The target was a metallo-beta-lactamase domain-containing protein from a bioreactor metagenome.

Target sequence: MKIKTLGSTDLGVSFLVSADGISIFHAGDLNWWYWWDDTPEEIRTMEQAFKKEIHKLRDIKIDVAFFPVDPRLKHNYSLGGEYFIKEIKPEIFIPMHFGEDYRAIKAFADKVKEYPAKLIEITAKGQEIYI

Starting minibinder, the first parent: GRIRRRTYPRPLNLGGVRLYMQFTVEVDEDSDTPPNMRALFIALDLIGRMHSDPDEEEIDEMMDTVRNELADYMDEETYDAILASLERKRERLR

Predicted structure:
Amino acid sequence: MKIKTLGSTDLGVSFLVSADGISIFHAGDLNWWYWWDDTPEEIRTMEQAFKKEIHKLRDIKIDVAFFPVDPRLKHNYSLGGEYFIKEIKPEIFIPMHFGEDYRAIKAFADKVKEYPAKLIEITAKGQEIYI
Amino acid sequence: GRIRRRTYPRPLNLGGVRLYMQFTVEVDEDSDTPPNMRALFIALDLIGRMHSDPDEEEIDEMMDTVRNELADYMDEETYDAILASLERKRERLR
Repeated sequence: MKIKTLGSTDLGVSFLVSADGISIFHAGDLNWWYWWDDTPEEIRTMEQAFKKEIHKLRDIKIDVAFFPVDPRLKHNYSLGGEYFIKEIKPEIFIPMHFGEDYRAIKAFADKVKEYPAKLIEITAKGQEIYI
Repeated sequence: GRIRRRTYPRPLNLGGVRLYMQFTVEVDEDSDTPPNMRALFIALDLIGRMHSDPDEEEIDEMMDTVRNELADYMDEETYDAILASLERKRERLR
């Protein structure tokens, strides 16, 4: 088993854990934090920082990814997750950081249904998932 | 060794989700859980707890887990980064 950390666009780090040919990525708070009240420079800086962090993962096989899908970003809630899936193509994508907003996760699932990842749609607190 | 599909008996709590993972692994005939898979469970459980608003006692316990259970699976840079992240969380509680 090997544990590595990578950067983030918020405080803290992201995690890459590898064991027995299985790779798991946990983004922590890494996301495309595109807030409605950001200045043009803040928007540009966040996009560049986020894409730079994701590009570090391009040549890494990721079997399971835990990644934020945060409805507080309103119309921009899906940008980070969509970019991550398109660039990294994890086998399994598990959304997090959405609180109890299961409707937003259903909307996200519909939005990425033809993207190159199996999205695990979360519909209830304490939901059991087998992978 | 034999190759067997294993389901871990305890789910991982990651972001309010109970995750049951199944892997195809080589096992010793006399072993129920391979050493790498035990360490994987501990690592993923710790990462999930880091993102579940831990209190100070939980943070201290997680630091001990990193030192005593996970240190052999990471380089010094990774070890220092994880402990620094936990220390930063602890400082914000004070």

Every structure and outcome here comes from computation, and no binding was measured.

## Mutant 1: Ala43Arg/Met74Leu

Ala43Arg/Met74Leu was predicted to destabilize the complex severely. In the parent, Ala43 on the first helix and Met74 in a loop both rested against the target's Ile3. The mutant could not be placed reliably on the target. A long, charged arginine probably fitted badly where a methyl group had met a hydrophobic surface, though either swap could have been responsible. Neither was kept.

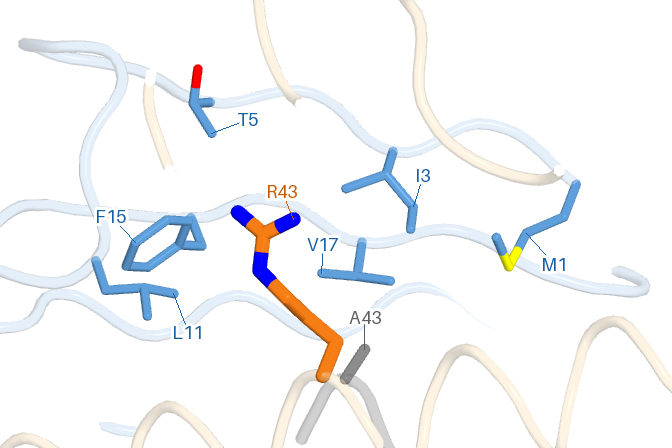
Ala43Arg near target Met1, Ile3 and Phe15, with the old side chain in gray, the new one in orange and target residues in blue. These views use one predicted model apiece and draw its polar contacts as dashes; a bond that most other predictions lack is treated as absent in the text.

## Mutant 2: His51Phe/Tyr73Leu

His51Phe/Tyr73Leu was predicted to be tolerated, without improving on the parent, which stayed. On the first helix, Phe51 kept histidine's contacts with target Phe15, His26 and Gly28 and added Asp29, one flat ring apparently standing in for another. In the loop, Leu73 retained the packing against target Met1 and the backbone hydrogen bond to Ile3, but lost the packing against Ile3.

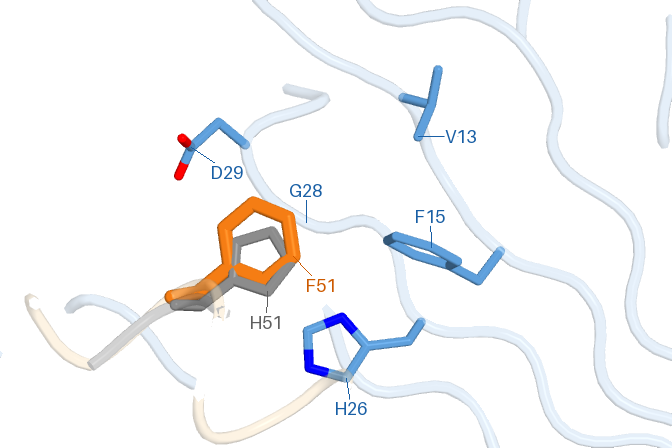
His51Phe among target Phe15, His26, Gly28 and Asp29.

## Mutant 3: Leu44Lys/Arg88Trp

The pair Leu44Lys/Arg88Trp was computed to be highly unfavorable and was dropped. Leu44, on the binder's first helix, had lain against target Ile24, whereas Arg88 on the third helix only grazed target Gly12. No dependable model of the mutant complex emerged. Burying lysine's charge beside an isoleucine seems the likelier culprit, but the bulky tryptophan was never tested separately.

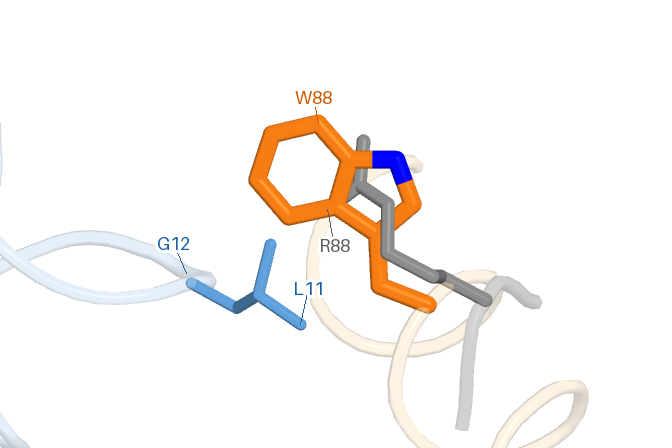
Arg88Trp beside target Leu11 and Gly12.

## Mutant 4: Ile47Leu/Met50Ile

Two swaps on the first helix, Ile47Leu/Met50Ile, were expected to reduce affinity, so the parent stood. Both positions still touched target Phe15, and Leu47 still reached His26. Around them, however, binder Ala43 and Tyr73 lost their packing against target Ile3, and binder His51 traded Phe15 for Met96, while binder Asn36 gained packing against Met1. The altered side-chain shapes may have changed how the helix sat.

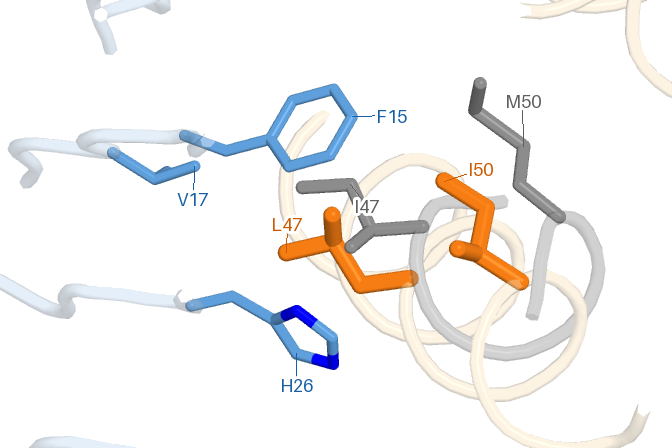
Ile47Leu and Met50Ile with target Phe15, Val17 and His26.

## Mutant 5: Tyr73Leu

On its own, Tyr73Leu was predicted to weaken binding and was not retained. This time leucine kept all of tyrosine's interactions with target Met1 and Ile3, so the contacts do not explain the loss. Since the same swap had been neutral alongside His51Phe, that phenylalanine may have offset its cost.

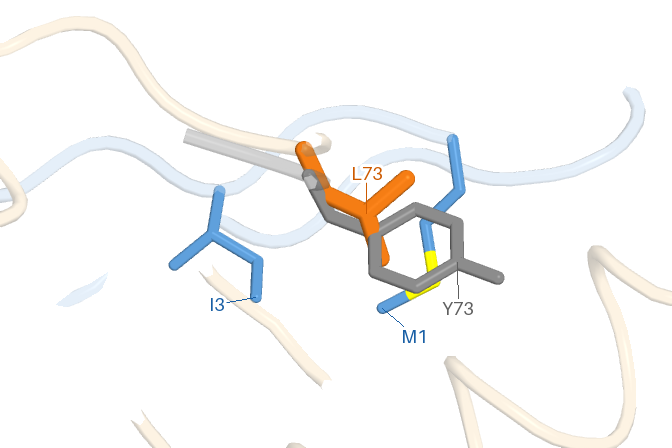
Tyr73Leu next to target Met1 and Ile3.

## Mutant 6: Tyr73Met

Tyr73Met was computed to be unfavorable, and tyrosine stayed. Methionine preserved the loop's contact with target Met1 and its backbone hydrogen bond to Ile3, but no longer nestled against Ile3. Elsewhere, binder Leu40 picked up target Ile24. A slender, flexible chain may cover this end of the target less well than a broad aromatic ring.

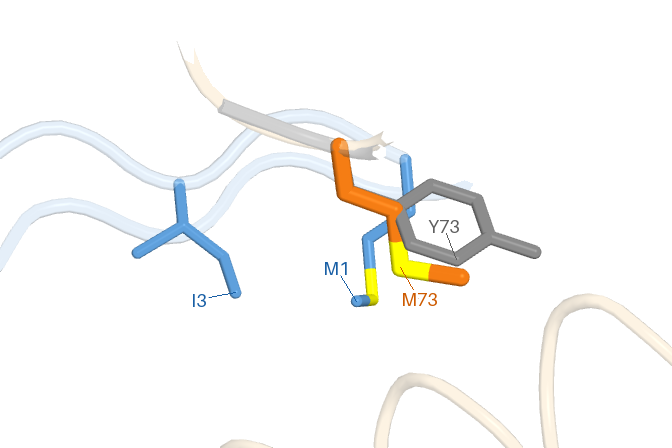
Tyr73Met alongside target Met1 and Ile3.

## Mutant 7: Phe23Leu/Tyr73Arg

With Phe23Leu/Tyr73Arg, affinity was expected to stay about the same, and the parent was kept. On the binder's third strand, Phe23 had leaned on target Ile22, while the smaller leucine only brushed Ile22 and Ile131. Arg73 lost the packing against target Ile3 but kept the backbone bond, and it both lay against Met1 and hydrogen-bonded to that residue's backbone. The extra bond may have made up for the lost packing, though the two swaps cannot be separated.

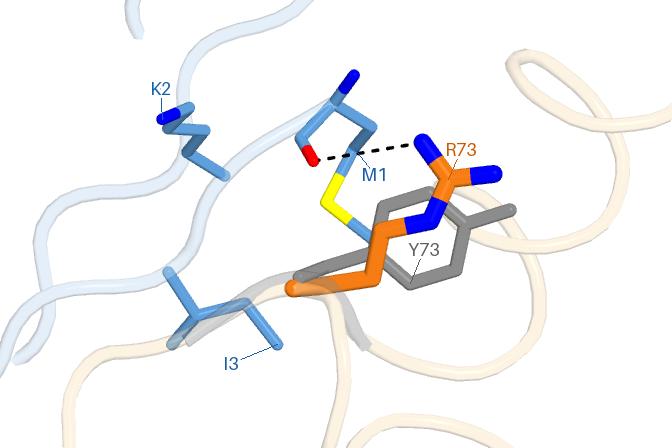
Tyr73Arg with target Met1, Lys2 and Ile3.

## Mutant 8: His51Arg

His51Arg was predicted to be damaging and was set aside. Arginine kept target His26 and Gly28, reached Met96 and His97, hydrogen-bonded to the Gly28 backbone and formed a salt bridge with Asp29. It gave up histidine's contact with Phe15. The new polar interactions may not have repaid the cost of losing a compact ring and stripping water from a charged group.

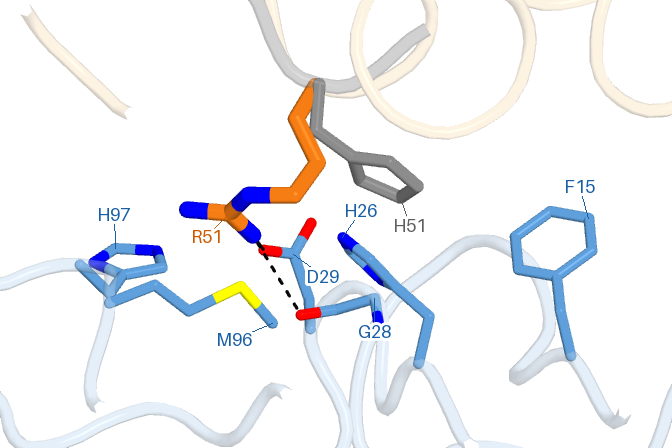
His51Arg surrounded by target Phe15, His26, Gly28, Asp29, Met96 and His97.

## Mutant 9: Ile82His

Ile82His was expected to reduce affinity drastically and went no further. From the binder's third helix, Ile82 had covered target Thr5 and Phe15, and with histidine there the model settled on no convincing binding mode. A polar, planar ring was presumably a poor substitute for a branched hydrocarbon on this patch.

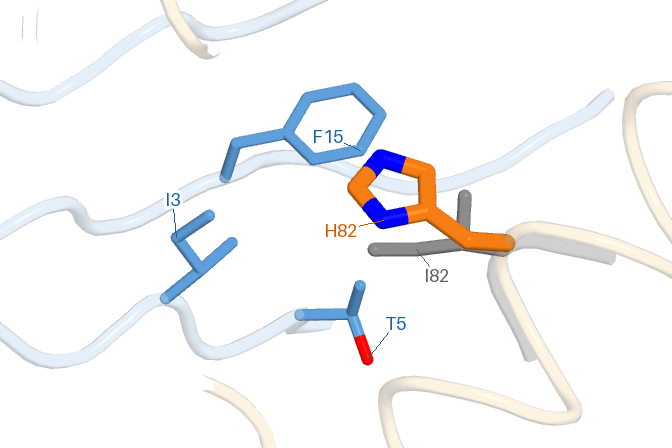
Ile82His near target Ile3, Thr5 and Phe15.

## Mutant 10: Tyr73Glu

The loop swap Tyr73Glu was predicted to destabilize the complex, leaving the parent in place. Like methionine, glutamate held on to target Met1 and the backbone bond with Ile3 while losing the packing against Ile3. That bond survived every swap at this position, which suggests that the differences came from what the side chain added to it.

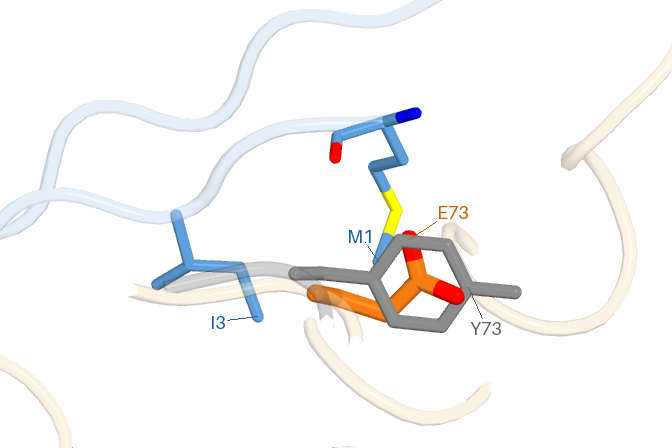
Tyr73Glu beside target Met1 and Ile3.

## Mutant 11: Arg18Gly

Arg18Gly was computed to be roughly neutral and was not adopted. On the binder's third strand, Arg18 had made backbone hydrogen bonds to target Gln127 and Ile129 and lain against Glu128. Glycine bonded to target Gly126 instead, which binder Gly16 released, and binder Gln22 gained a backbone bond to Ile129. Binder Met21 also replaced Leu19 against target Phe66. The strand seems to have slipped into another, comparably good pairing.

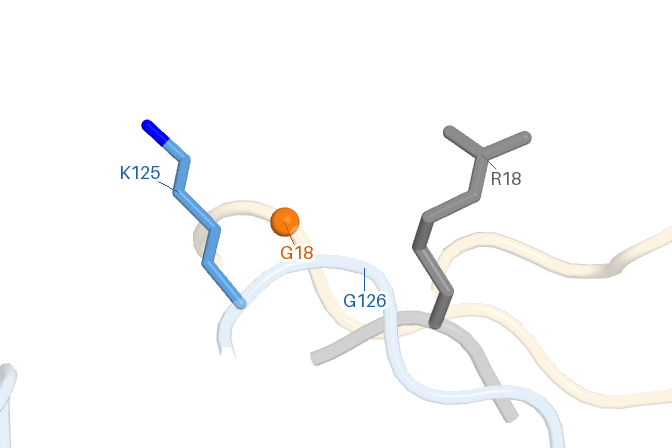
Arg18Gly near target Lys125 and Gly126, with the old binder laid onto the new pose.

## Mutant 12: Gly48Val

Gly48Val was predicted to strengthen binding, and this mutant became the parent. Gly48, on the first helix, had made no consistent contact, and valine only just reached target His26. Meanwhile, binder Asn36 took over from Leu40 in packing against target Met1. These small changes hardly explain the gain. Replacing a flexible glycine may have steadied the helix or filled a little space at the rim of the interface.

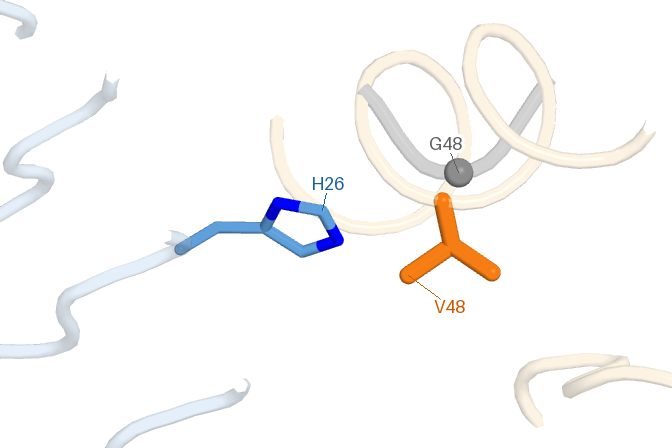
Gly48Val next to target His26.

## Mutant 13: Gly15Gln/Leu19Ile

Added to the Val48 parent, Gly15Gln/Leu19Ile was predicted to be advantageous, and both swaps were carried forward. Gly15 had offered the target no steady contact, whereas glutamine reached from its loop to hydrogen-bond with the backbone of target His97 and Gly99. On the third strand, Ile19 kept target Ile94 and Ile131 but let go of Phe66 and Ile129. Binder Leu14, Met37 and Leu44 gained contacts with target Met96, Asp20 and Val17, respectively. An amide suits exposed loop backbone, and a beta-branched residue suits a strand, so either swap or both could have helped.

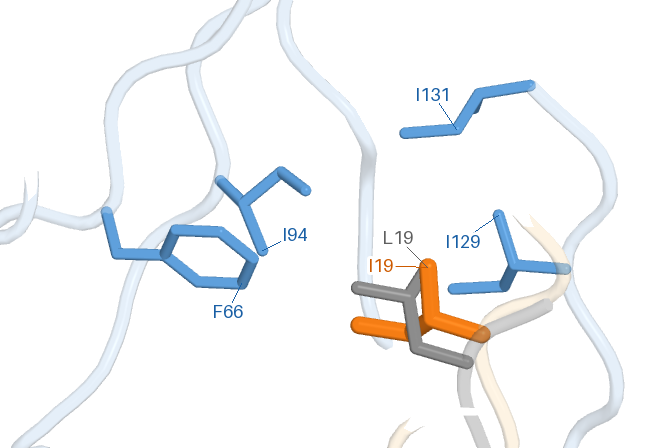
Leu19Ile among target Phe66, Ile94, Ile129 and Ile131.

## Mutant 14: Leu14His

In this new parent, Leu14His was predicted to be tolerated but no better, so leucine stayed. From the binder's second strand, histidine kept the contacts with target Phe66 and Met96 and added a hydrogen bond to the Pro95 backbone. Binder Gln15 and Val17 also gained packing against target Met96 and Ile122, respectively. These additions may only have balanced the cost of putting a polar ring against hydrophobic residues.

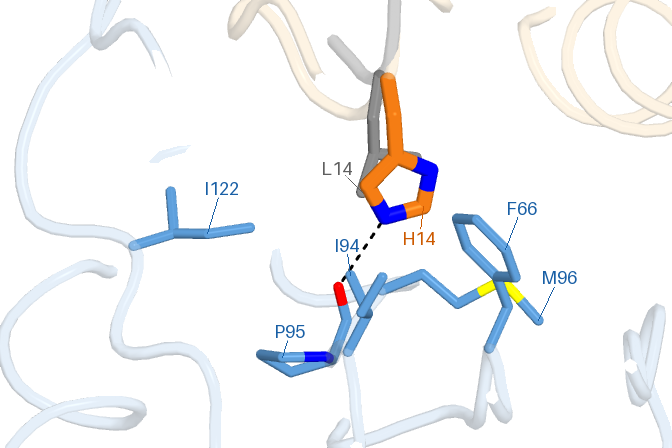
Leu14His with target Phe66, Pro95 and Met96.

## Mutant 15: Val48Glu

Val48Glu was computed to be unfavorable, and valine was retained. Glutamate lost the light touch on target His26 and found no steady partner. Binder Leu44 also came away from target Val17, although binder Arg92 picked up target Leu11. Taken with the glycine result, this suggests that position 48 benefited from a small hydrophobic group, beyond simply having a side chain.

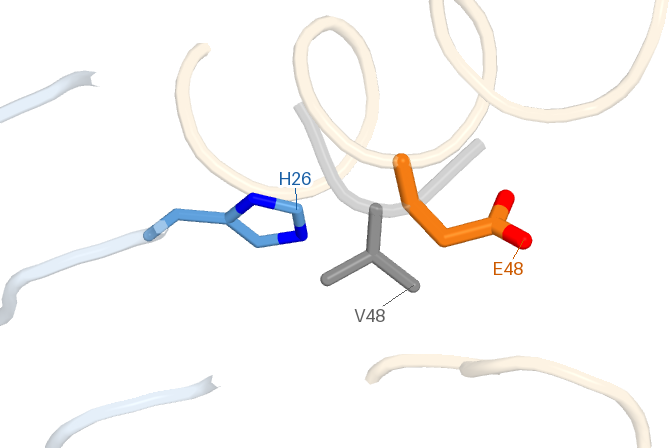
Val48Glu beside target His26.

## Mutant 16: Leu14His/His51Asp

Together, Leu14His/His51Asp was predicted to weaken binding sharply and was discarded. Asp51 kept target His26 and hydrogen-bonded to His97, but lost Phe15 and Gly28 and sat near the like-charged Asp29. The binder shifted: its His14 had no stable contact, Gln15 lost its bonds to target His97 and Gly99, and Gly16 parted from target Gly126. A new bond from binder Asn36 to target Asp20 did not rescue it. Because Leu14His alone had been neutral, the aspartate is the likely cause, perhaps through charge repulsion, although the swaps may have interacted.

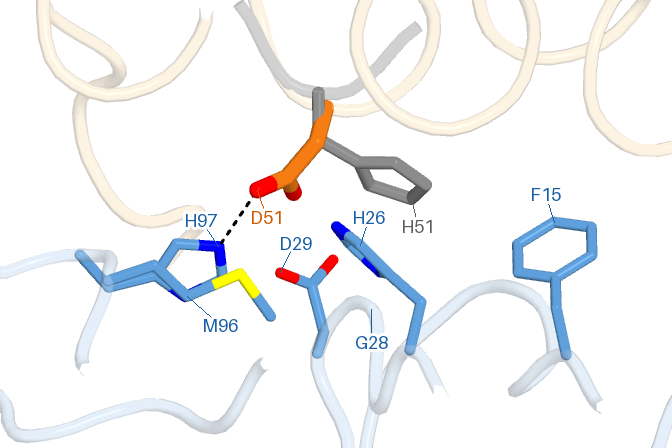
His51Asp amid target Phe15, His26, Asp29 and His97.

## Mutant 17: Ile47Leu

By itself, Ile47Leu was expected to reduce affinity and was not kept. Leucine still met target Phe15 and His26, but along the same helix Met37 and Leu44 lost target Asp20 and Val17, while Leu40 regained target Met1. As in mutant 4, the direct contacts survived while others changed, suggesting that isoleucine's shape helped seat the helix.

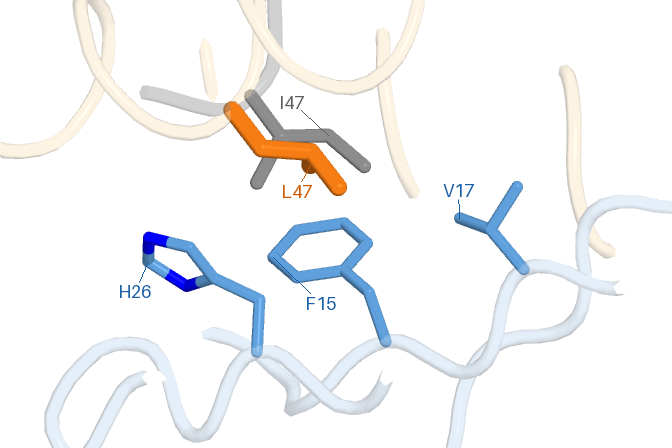
Ile47Leu with target Phe15, Val17 and His26.

## What the predictions favor

The best design was mutant 13, carrying Gly15Gln/Leu19Ile/Gly48Val. It was computed to be far more favorable than the starting binder, and its interface was modelled with confidence.

Final sequence: GRIRRRTYPRPLNLQGVRIYMQFTVEVDEDSDTPPNMRALFIALDLIVRMHSDPDEEEIDEMMDTVRNELADYMDEETYDAILASLERKRERLR

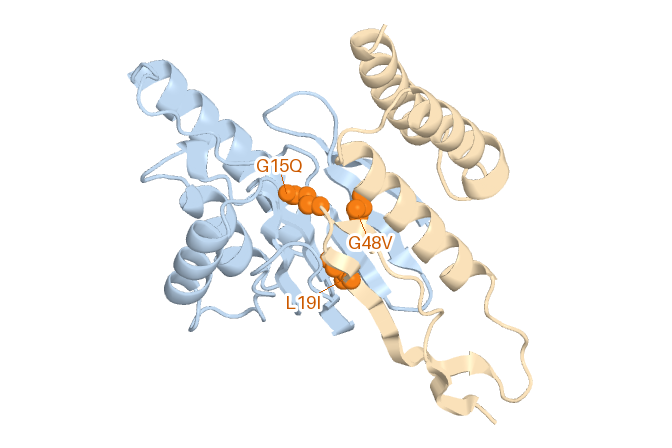
The whole final complex, with the target in pale blue, the binder in pale orange and the side chains that differ from the start as orange spheres.

The predictions favor a binder that pairs a strand with the target's last strand and covers the neighboring hydrophobic surface with helices. Binder Gly16, Arg18, Tyr20 and Gln22 supplied backbone hydrogen bonds along target Gly126 to Ile131, while Val17, Ile19, Met21 and Phe23 provided hydrophobic packing. Nearby, position 14 accepted leucine or histidine, and Gln15, favorable together with Ile19, bonded to the target backbone at His97 and Gly99.

On the binder's helices, the models prefer closely fitting nonpolar side chains: isoleucine at 47 and 82 against target Phe15, valine at 48, and probably alanine at 43 and leucine at 44. Position 51 appears to want a ring, histidine or perhaps phenylalanine. In the loop, tyrosine at 73 outperformed leucine, methionine and glutamate against target Met1 and Ile3.

The predictions argue against glutamate at 48, arginine or aspartate at 51, histidine at 82 and, less certainly, positive charges at 43 and 44. They also warn against judging a swap by appearances, since both a new salt bridge and a simple change from isoleucine to leucine came with weaker predicted binding.